Scientist: The starting design is a 64-residue minibinder against a TetR family transcriptional regulator from Marinomonas.

The target sequence is: MARGRPSKKAHIVEVACELFTKQGYQSTSIDQVVSAAAVSKPTVYSNFPTKLVLWETALSSLTERAQEEMNSVSSQLNLAKESNFIPGWIALWSAWVGKTERLASYRILMGEQHKMAPSTFALFVEFEAVLESALSEWITEFPVSPMTFFALKAISKEALLMPALLNQTMMEKGELGHQLTNLMASVSPSNC

The binder starts as: MSTEELAARFLALFLPISSRQVRRIRARSGDGEEGRRQLRFFDMRFRDFLREMYALLREDRRRR

Predicted starting complex, target first:
């Protein structure tokens, strides 16, 4: 049997995720979450004494869902028996940057760092580790040096994630594929 | 190819992409608070990126 009805805590977190995504950290209040979740104010405040605690719980919830979503992308690549490194790499990155709630989480940290705690940054490291793990698993079939792996990640982040966060046009995927192919060629043939 | 040569080729690919984003931030947001926040984030990320690259270069040299 599937899991039963979500707890009040889980429902509050779901509503909070929606509000943080829609209107950001500064514009979201616990009282708005109380109203939108239709849960008593004492119940919400007993679970989430501050907005930061609520945000951290929302970020943990986002991380769990992101893990499931990226596992699904990896499974689809494996079922399709994708044998080319570059298309799979771009698929993983495109899936990561294609979720509004993940972009909202990055933007909250970009704009509100001064309101965050060390525990918040640790949770964000865990969040980003979801992507790192998916990329690391994908590259196992295509071994490269640590510097090359770093370069592949850095170029992809700059070409896709950074423009997405700034509401700018991302690099076209064919162009990114070409850039990554050029990087891979430059590490292979120049010396033996 | 040495790790140093690889890092140089990587930077040649990376920097034009990164510079374009910085220019777009400046053109769109100007000197406003949103523009300053975006540039601080970009600068912090770029510094972390350089730190990681130099750590990889140091580790490679230590193994030689």
């Amino acid at each position: 049997m599937a899991r039963g009805r979500p707890s009040k805590k889980a429902h509050i977190v779901e509503v909070a995720c929606e509000l943080f995504t829609k209107q950001g950290y500064q514009s979201t209040s616990i009282d708005q979450v109380v109203s939108a979740a239709a849960v008593s104010k004492p119940t919400v405040y007993s679970n989430f004494p501050t907005k930061l605690v609520l945000w951290e719980t929302a970020l943990s919830s986002l991380t769990e869902r992101a893990q499931e979503e990226m596992n699904s992308v990896s499974s689809q690549l494996n079922l399709a028996k994708e044998s080319n490194f570059i298309p799979g790499w771009i698929a993983l990155w495109s899936a990561w940057v294609g979720k509004t709630e993940r972009l909202a989480s990055y933007r909250i940290l970009m704009g509100e760092q001064h309101k965050m705690a060390p525990s918040t940054f640790a949770l964000f490291v865990e969040f980003e580790a979801v992507l790192e793990s998916a990329l690391s698993e994908w590259i196992t079939e295509f071994p490269v040096s640590p510097m090359t792996f770093f370069a592949l990640k850095a170029i992809s982040k700059e070409a896709l994630l950074m423009p997405a966060l700034l509401n700018q046009t991302m690099m076209e995927k064919g162009e990114l594929g070409h850039q990554l192919t050029n990087l891979m060629a430059s590490v292979s043939p120049s010396n033996c | 190819m040495s790790t140093e040569e690889l890092a140089a080729r990587f930077l040649a690919l990376f920097l034009p992409i990164s510079s374009r984003q910085v220019r777009r931030i400046r053109a769109r947001s100007g000197d406003g608070e949103e523009g300053r926040r975006q540039l601080r984030f970009f600068d912090m990320r770029f510094r972390d990126f350089l730190r990681e690259m130099y750590a990889l270069l140091r580790e490679d040299r230590r193994r030689r």

How does it sit?

Colleague: Every structure and outcome here is predicted from modeled complexes, and none is measured. Two binder helices lie against a mostly helical site. On the first, Phe10, Leu13 and Phe14 gather around target Ile155, and Ser18 hydrogen-bonds to target Glu158. The second runs from target Leu166 and Met162 to target Phe150 and Met147. This design is our first incumbent, the best so far, on which each mutant is built and against which it is judged.

Scientist: What happens with L11A+I17L?

Colleague: That mutant ranks far lower. In the incumbent's first helix, Ile17 rests against target Glu158, Ala159 and Met171, while Leu11 has no lasting target contact. With both edits, the binder cannot be placed reliably, and the pair alone does not show which is responsible.

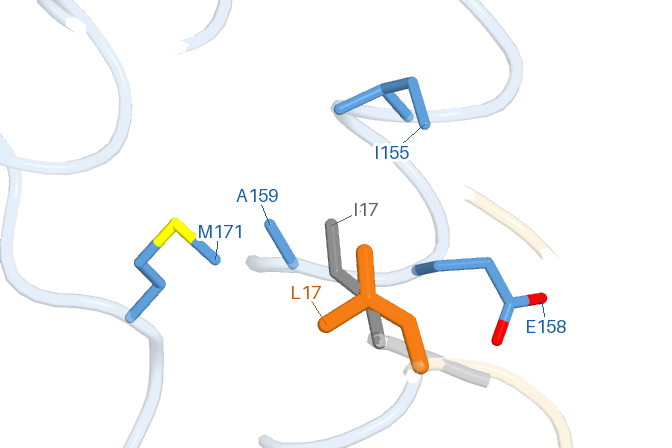
The I17L edit, with the old side chain gray, the new one orange, and target Ile155, Glu158, Ala159 and Met171 blue. Here and below, any dashes link polar atoms that lie close in one sampled model; only those that persist from model to model count as bonds in the text.

Scientist: And L11A by itself?

Colleague: It is also strongly disfavored, again with no dependable binding position. This edit could therefore account for the previous result without I17L. Target contacts do not explain it; perhaps the leucine supports the binder's own fold.

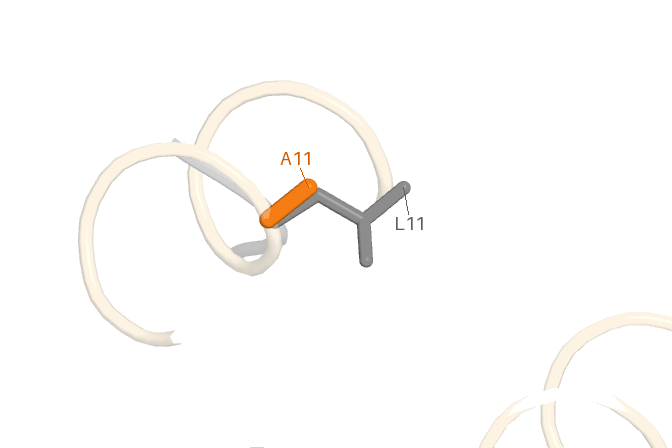
The L11A edit, with no target residue near enough to be drawn.

Scientist: How does R37N+Q38M fare?

Colleague: It is predicted to bind much worse. On the second helix, Arg37 only grazes target Met110, whereas Asn37 hydrogen-bonds to the backbone of target Gly111. Binder Met38 keeps the glutamine's contact with target Leu166 and adds Met110. However, binder Arg24 and Arg28 lose their hydrogen bonds to the target backbone at Thr169 and Asn167, which may outweigh those gains.

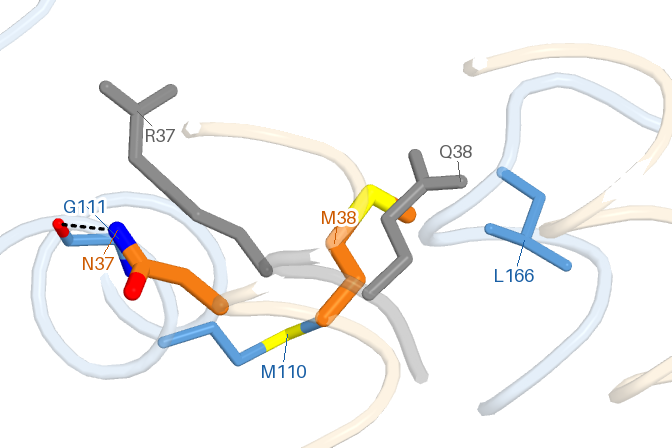
The R37N and Q38M edits beside target Met110, Gly111 and Leu166.

Scientist: What about S18G+L56H?

Colleague: The calculation strongly disfavors it, and no convincing complex emerges. Glycine removes the hydroxyl that bonds to target Glu158 and tends to loosen helices. On the second helix, histidine puts a polar ring where Leu56 lies against target Pro146, Met147 and Phe150. Either edit could be to blame.

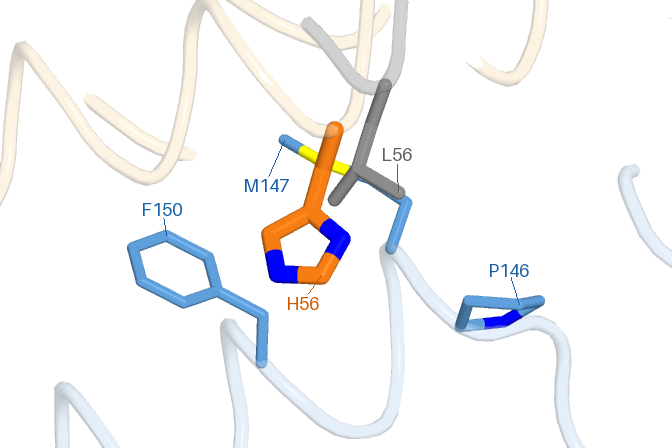
The L56H edit beside target Pro146, Met147 and Phe150.

Scientist: What does M53K do?

Colleague: It is predicted to be severely damaging. Met53, on the binder's second helix, nestles against target Met147 and Phe150, and the lysine mutant has no settled placement. Burying a charge against that nonpolar patch is probably costly.

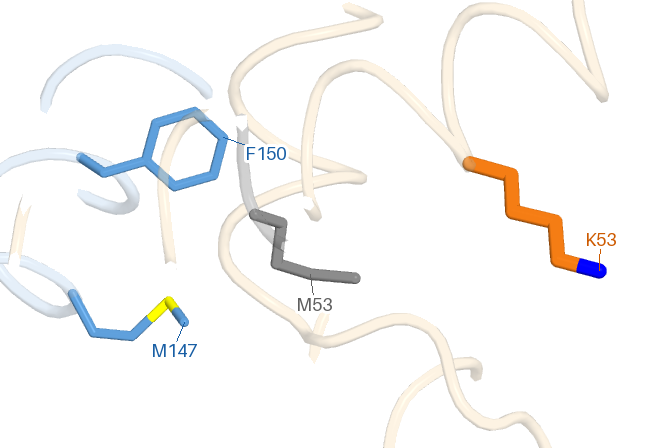
The M53K mutant laid onto the incumbent's pose, with target Met147 and Phe150.

Scientist: How does Q21N compare?

Colleague: It ranks about level with the incumbent. Gln21, on the first helix, leans on target Pro163; the shorter asparagine instead hydrogen-bonds to both the side chain and backbone of target Glu158. Among other shifts, binder Ser18 lets go of that glutamate. The gains and losses appear to cancel, and the edit is not kept.

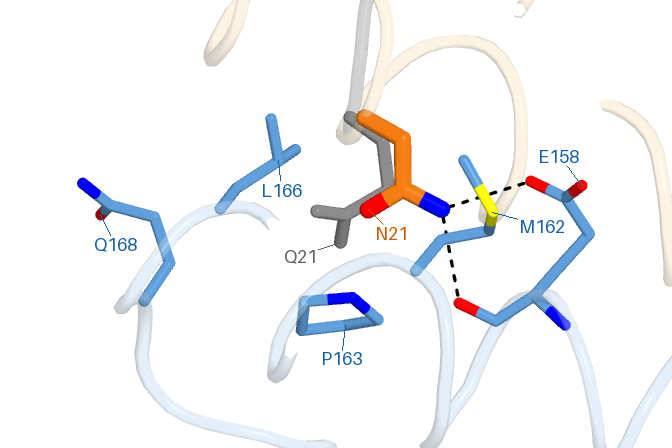
The Q21N edit among target Glu158, Met162, Pro163, Leu166 and Gln168.

Scientist: And A7R?

Colleague: Predicted binding is far worse. Ala7, on the first helix, sits directly against target Met147, and with arginine the binder's position becomes uncertain. A long, charged side chain likely fits poorly in that close, nonpolar contact.

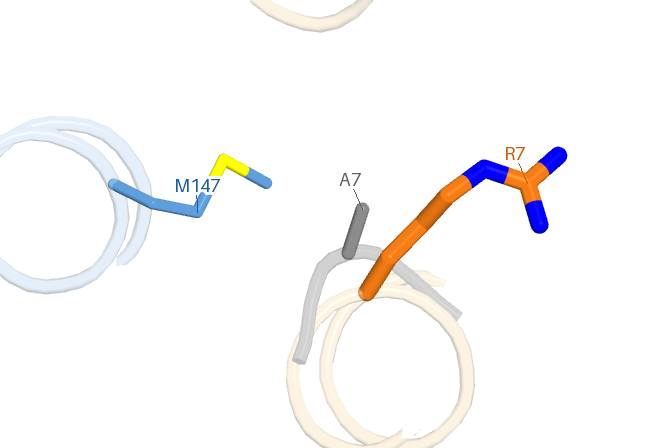
The A7R edit next to target Met147.

Scientist: What comes of L6E+L13M?

Colleague: The pair is predicted to be tolerated, with no clear gain, so the incumbent stays. Both edits are on the first helix. Glu6 retains the leucine's contacts with target Met147 and Val187 and adds hydrogen bonds to target Ser145 and Thr148, whose hydroxyls may accommodate its charge. Met13 still meets target Ile155 and Leu183 and also reaches Gln179. Meanwhile, binder Phe10 trades target Phe150, Ala154 and Ile155 for Met147 and Thr148.

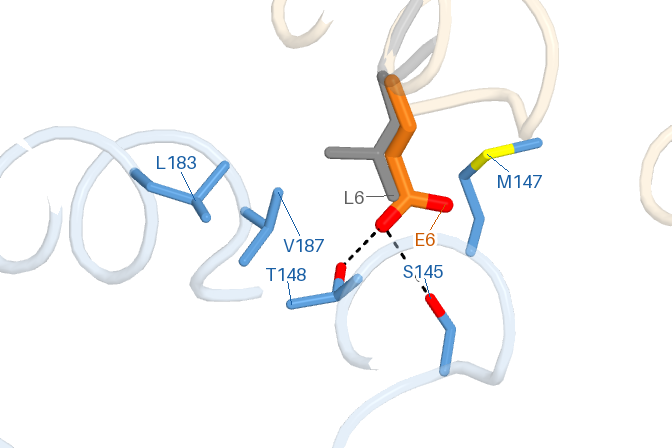
The L6E edit with target Ser145, Met147, Thr148, Leu183 and Val187.

Scientist: What about F10G+L13M?

Colleague: This mutant ranks much lower and lacks a reliable docking position. Glycine deletes the ring that covers target Phe150, Ala151, Ala154 and Ile155. Since L13M is tolerated alongside L6E, suspicion falls on glycine, perhaps through weakening the helix, though its effect is not isolated.

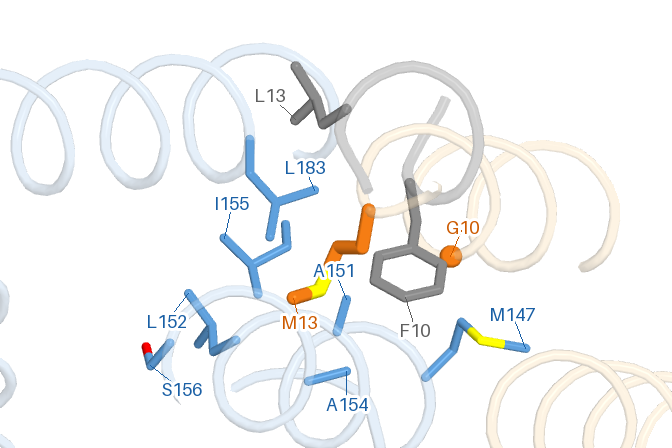
The F10G+L13M mutant laid onto the incumbent's pose, near target Met147, Ala151, Ala154, Ile155 and Leu183.

Scientist: How does L57V do?

Colleague: It is predicted to bind worse. Leu57, late in the second helix, presses on target Met147, which valine scarcely reaches. The shorter side chain probably leaves that methionine less well covered.

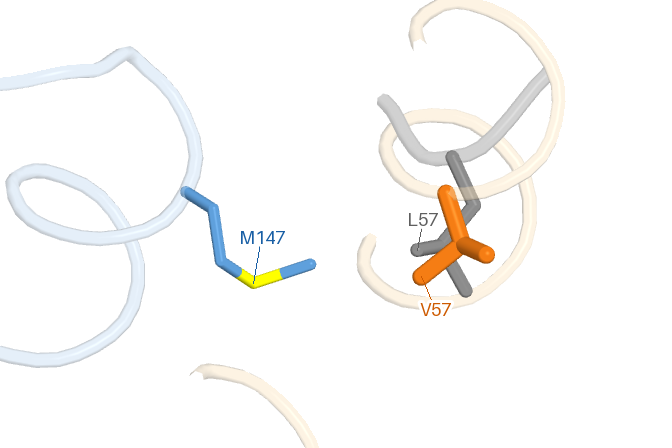
The L57V edit next to target Met147.

Scientist: And Q38Y+M44Q?

Colleague: It is heavily disfavored by the calculation. Binder position 38 leaves target Leu166 for Met110, and position 44, further along the same helix, loses its faint contact with target Gln113. Despite new contacts elsewhere, binder Arg24 and Arg28 again lose their bonds to the target backbone at Thr169 and Asn167. Both mutants that replace Gln38 share this loss, hinting that those bonds matter, but each carries a second edit.

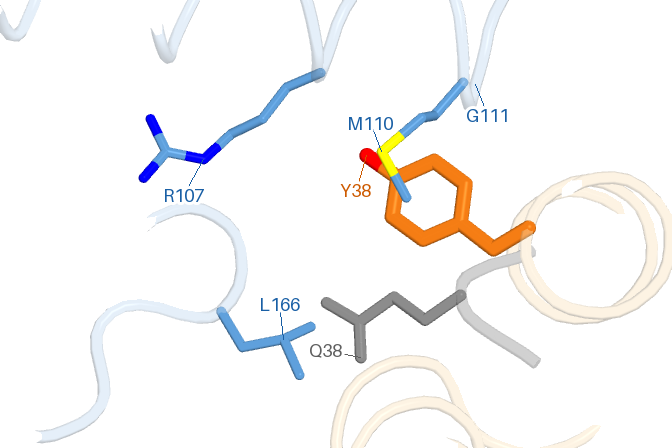
The Q38Y edit with target Arg107, Met110, Gly111 and Leu166.

Scientist: What is the result for I17S+M44Q?

Colleague: It ranks far below the incumbent, with no trustworthy bound arrangement. A small, polar serine is unlikely to replace the packing of binder Ile17 against target Glu158, Ala159 and Met171. Still, M44Q appears in this mutant and the previous one, so it cannot be assumed harmless.

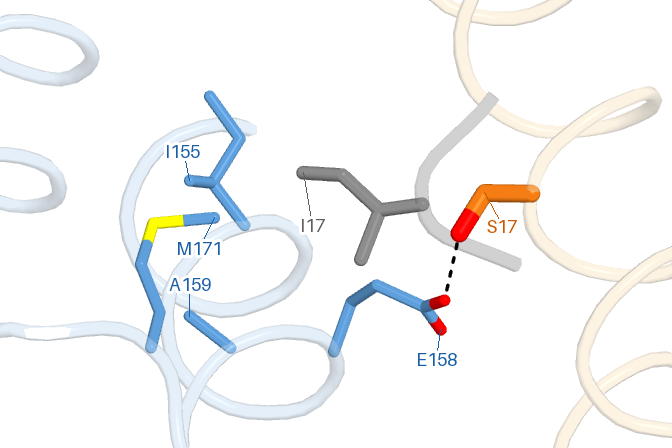
The I17S edit with target Ile155, Glu158, Ala159 and Met171.

Scientist: What does F42M do?

Colleague: It ranks far higher and becomes the incumbent, so F42M is carried forward. Phe42, on the second helix, lies against target Met162 and Leu166, whereas methionine only brushes those residues and Glu158. Lighter contact does not by itself explain the gain. Possibly a flexible chain lets the helices settle better than a rigid ring does.

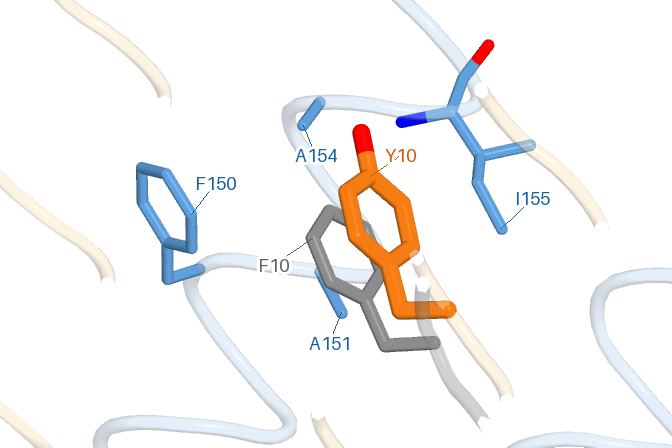
The F10Y edit with target Phe150, Ala151, Ala154 and Ile155.

Scientist: And F10Y, made on the starting design just before F42M?

Colleague: It is predicted to be highly damaging relative to that design, and no clear binding position results. Tyrosine adds only a hydroxyl, but among target Phe150, Ala151, Ala154 and Ile155 that group may lack room or a hydrogen-bond partner. The incumbent carries F42M alone.

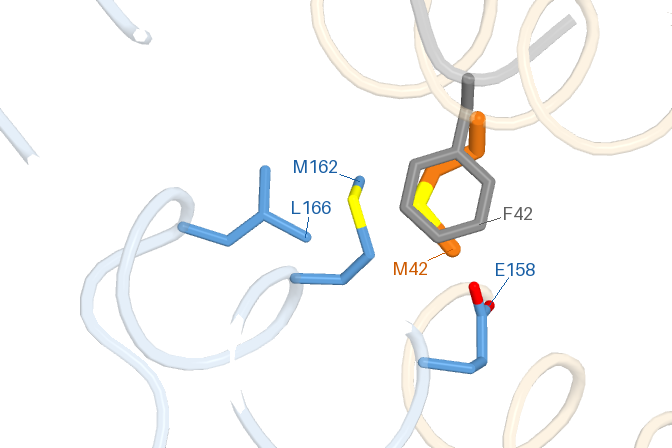
The F42M edit beside target Glu158, Met162 and Leu166.

Scientist: How does Q21D fare?

Colleague: It is predicted to bind much worse than the F42M incumbent, and its placement is unresolved. Binder Gln21 touches target Pro163, and asparagine here, tolerated in the starting design, bonds to target Glu158. Aspartate is similar in size to asparagine but cannot donate those bonds, and its charge may repel the glutamate.

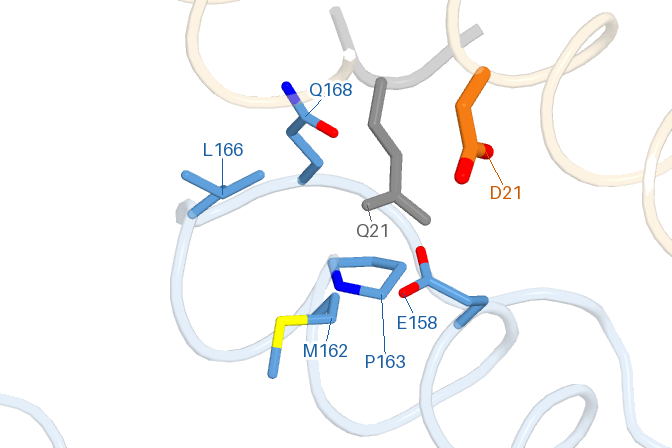
The Q21D edit among target Glu158, Met162, Pro163, Leu166 and Gln168.

Scientist: What about I17L+R37L?

Colleague: The calculation disfavors it by a wide margin and yields no dependable complex. Leucine branches differently from isoleucine and may fit less well against target Ala159 and Met171. Binder Arg37 only skims target Gly111, but replacing it removes a charge. Neither edit appears alone, so the cause stays open.

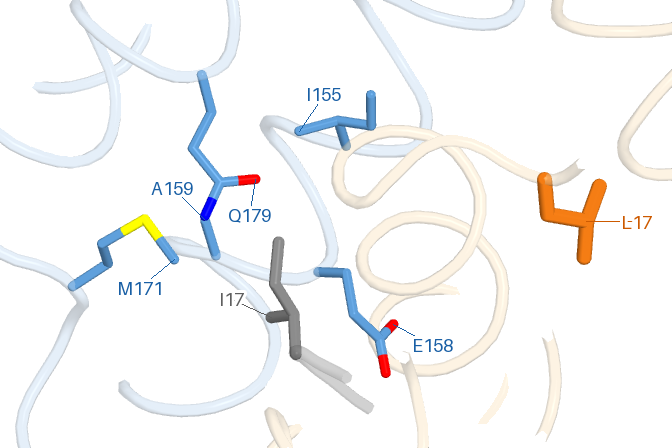
The I17L edit, with the mutant laid onto the incumbent's pose, near target Ile155, Glu158, Ala159, Met171 and Gln179.

Scientist: And F10A+F41W?

Colleague: The pair is predicted to be advantageous, and both edits join the incumbent. Of the phenylalanine's partners, Ala10 keeps only target Ala151. On the second helix, Phe41 meets target Met110 and Met162, while Trp41 meets Met110 and Arg107, whose charged group may suit a broad aromatic ring. Binder Arg45 also gains a hydrogen bond to the backbone of target Ala154. Neither edit can take sole credit, but a ring at position 10 is dispensable in this setting. Alanine may pass where glycine and tyrosine do not because it supports a helix and buries no hydroxyl.

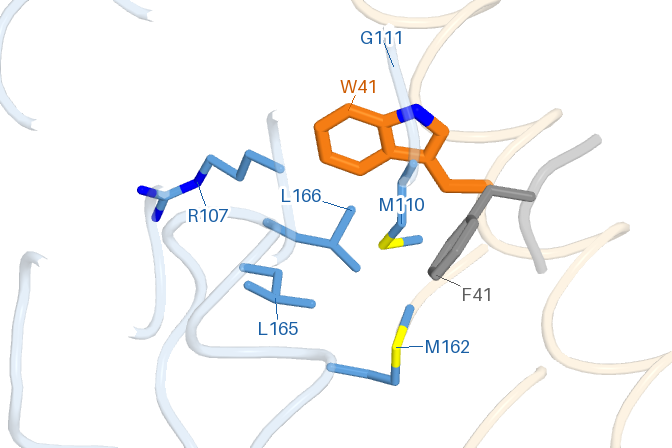
The F41W edit with target Arg107, Met110, Gly111, Met162, Leu165 and Leu166.

Scientist: Which design is best overall?

Colleague: The one carrying F10A+F41W+F42M, which ranks far above the start and has a confidently predicted interface.

Its sequence is: MSTEELAARALALFLPISSRQVRRIRARSGDGEEGRRQLRWMDMRFRDFLREMYALLREDRRRR

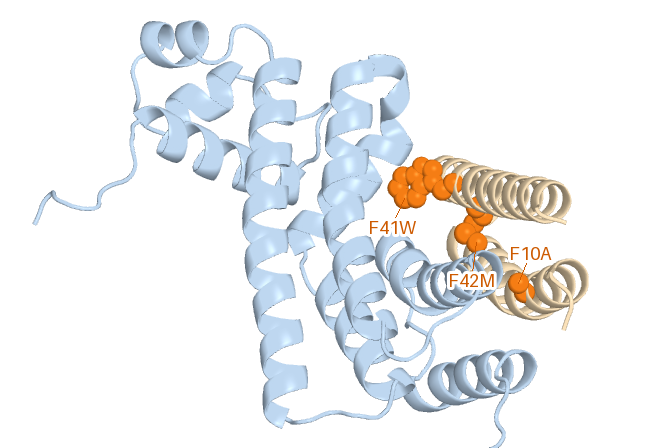
The whole final complex, with the target pale blue, the binder pale orange, and the side chains changed by F10A, F41W and F42M as orange spheres.

Scientist: So what does this target want from a binder?

Colleague: The predictions favor nonpolar cover for target Met147 and Phe150, supplied by a small Ala7 and the larger Phe49, Met53, Leu56 and Leu57. In the middle of the site, binder Leu13 meets target Ile155, and Phe14, Ile17, Ser18 and Arg45 surround target Glu158, with the arginine forming a salt bridge. Further along, the favored design keeps neutral amides at binder positions 21 and 38, with Arg24 and Arg28 bonded to the backbone of the target's loop.

They also favor methionine at binder position 42, and tryptophan at 41 together with alanine at 10. They argue against arginine at 7, lysine at 53, aspartate at 21, tyrosine and probably glycine at 10, and shortening Leu57. Binder Leu11 is also best kept, even though it makes no steady contact with the target.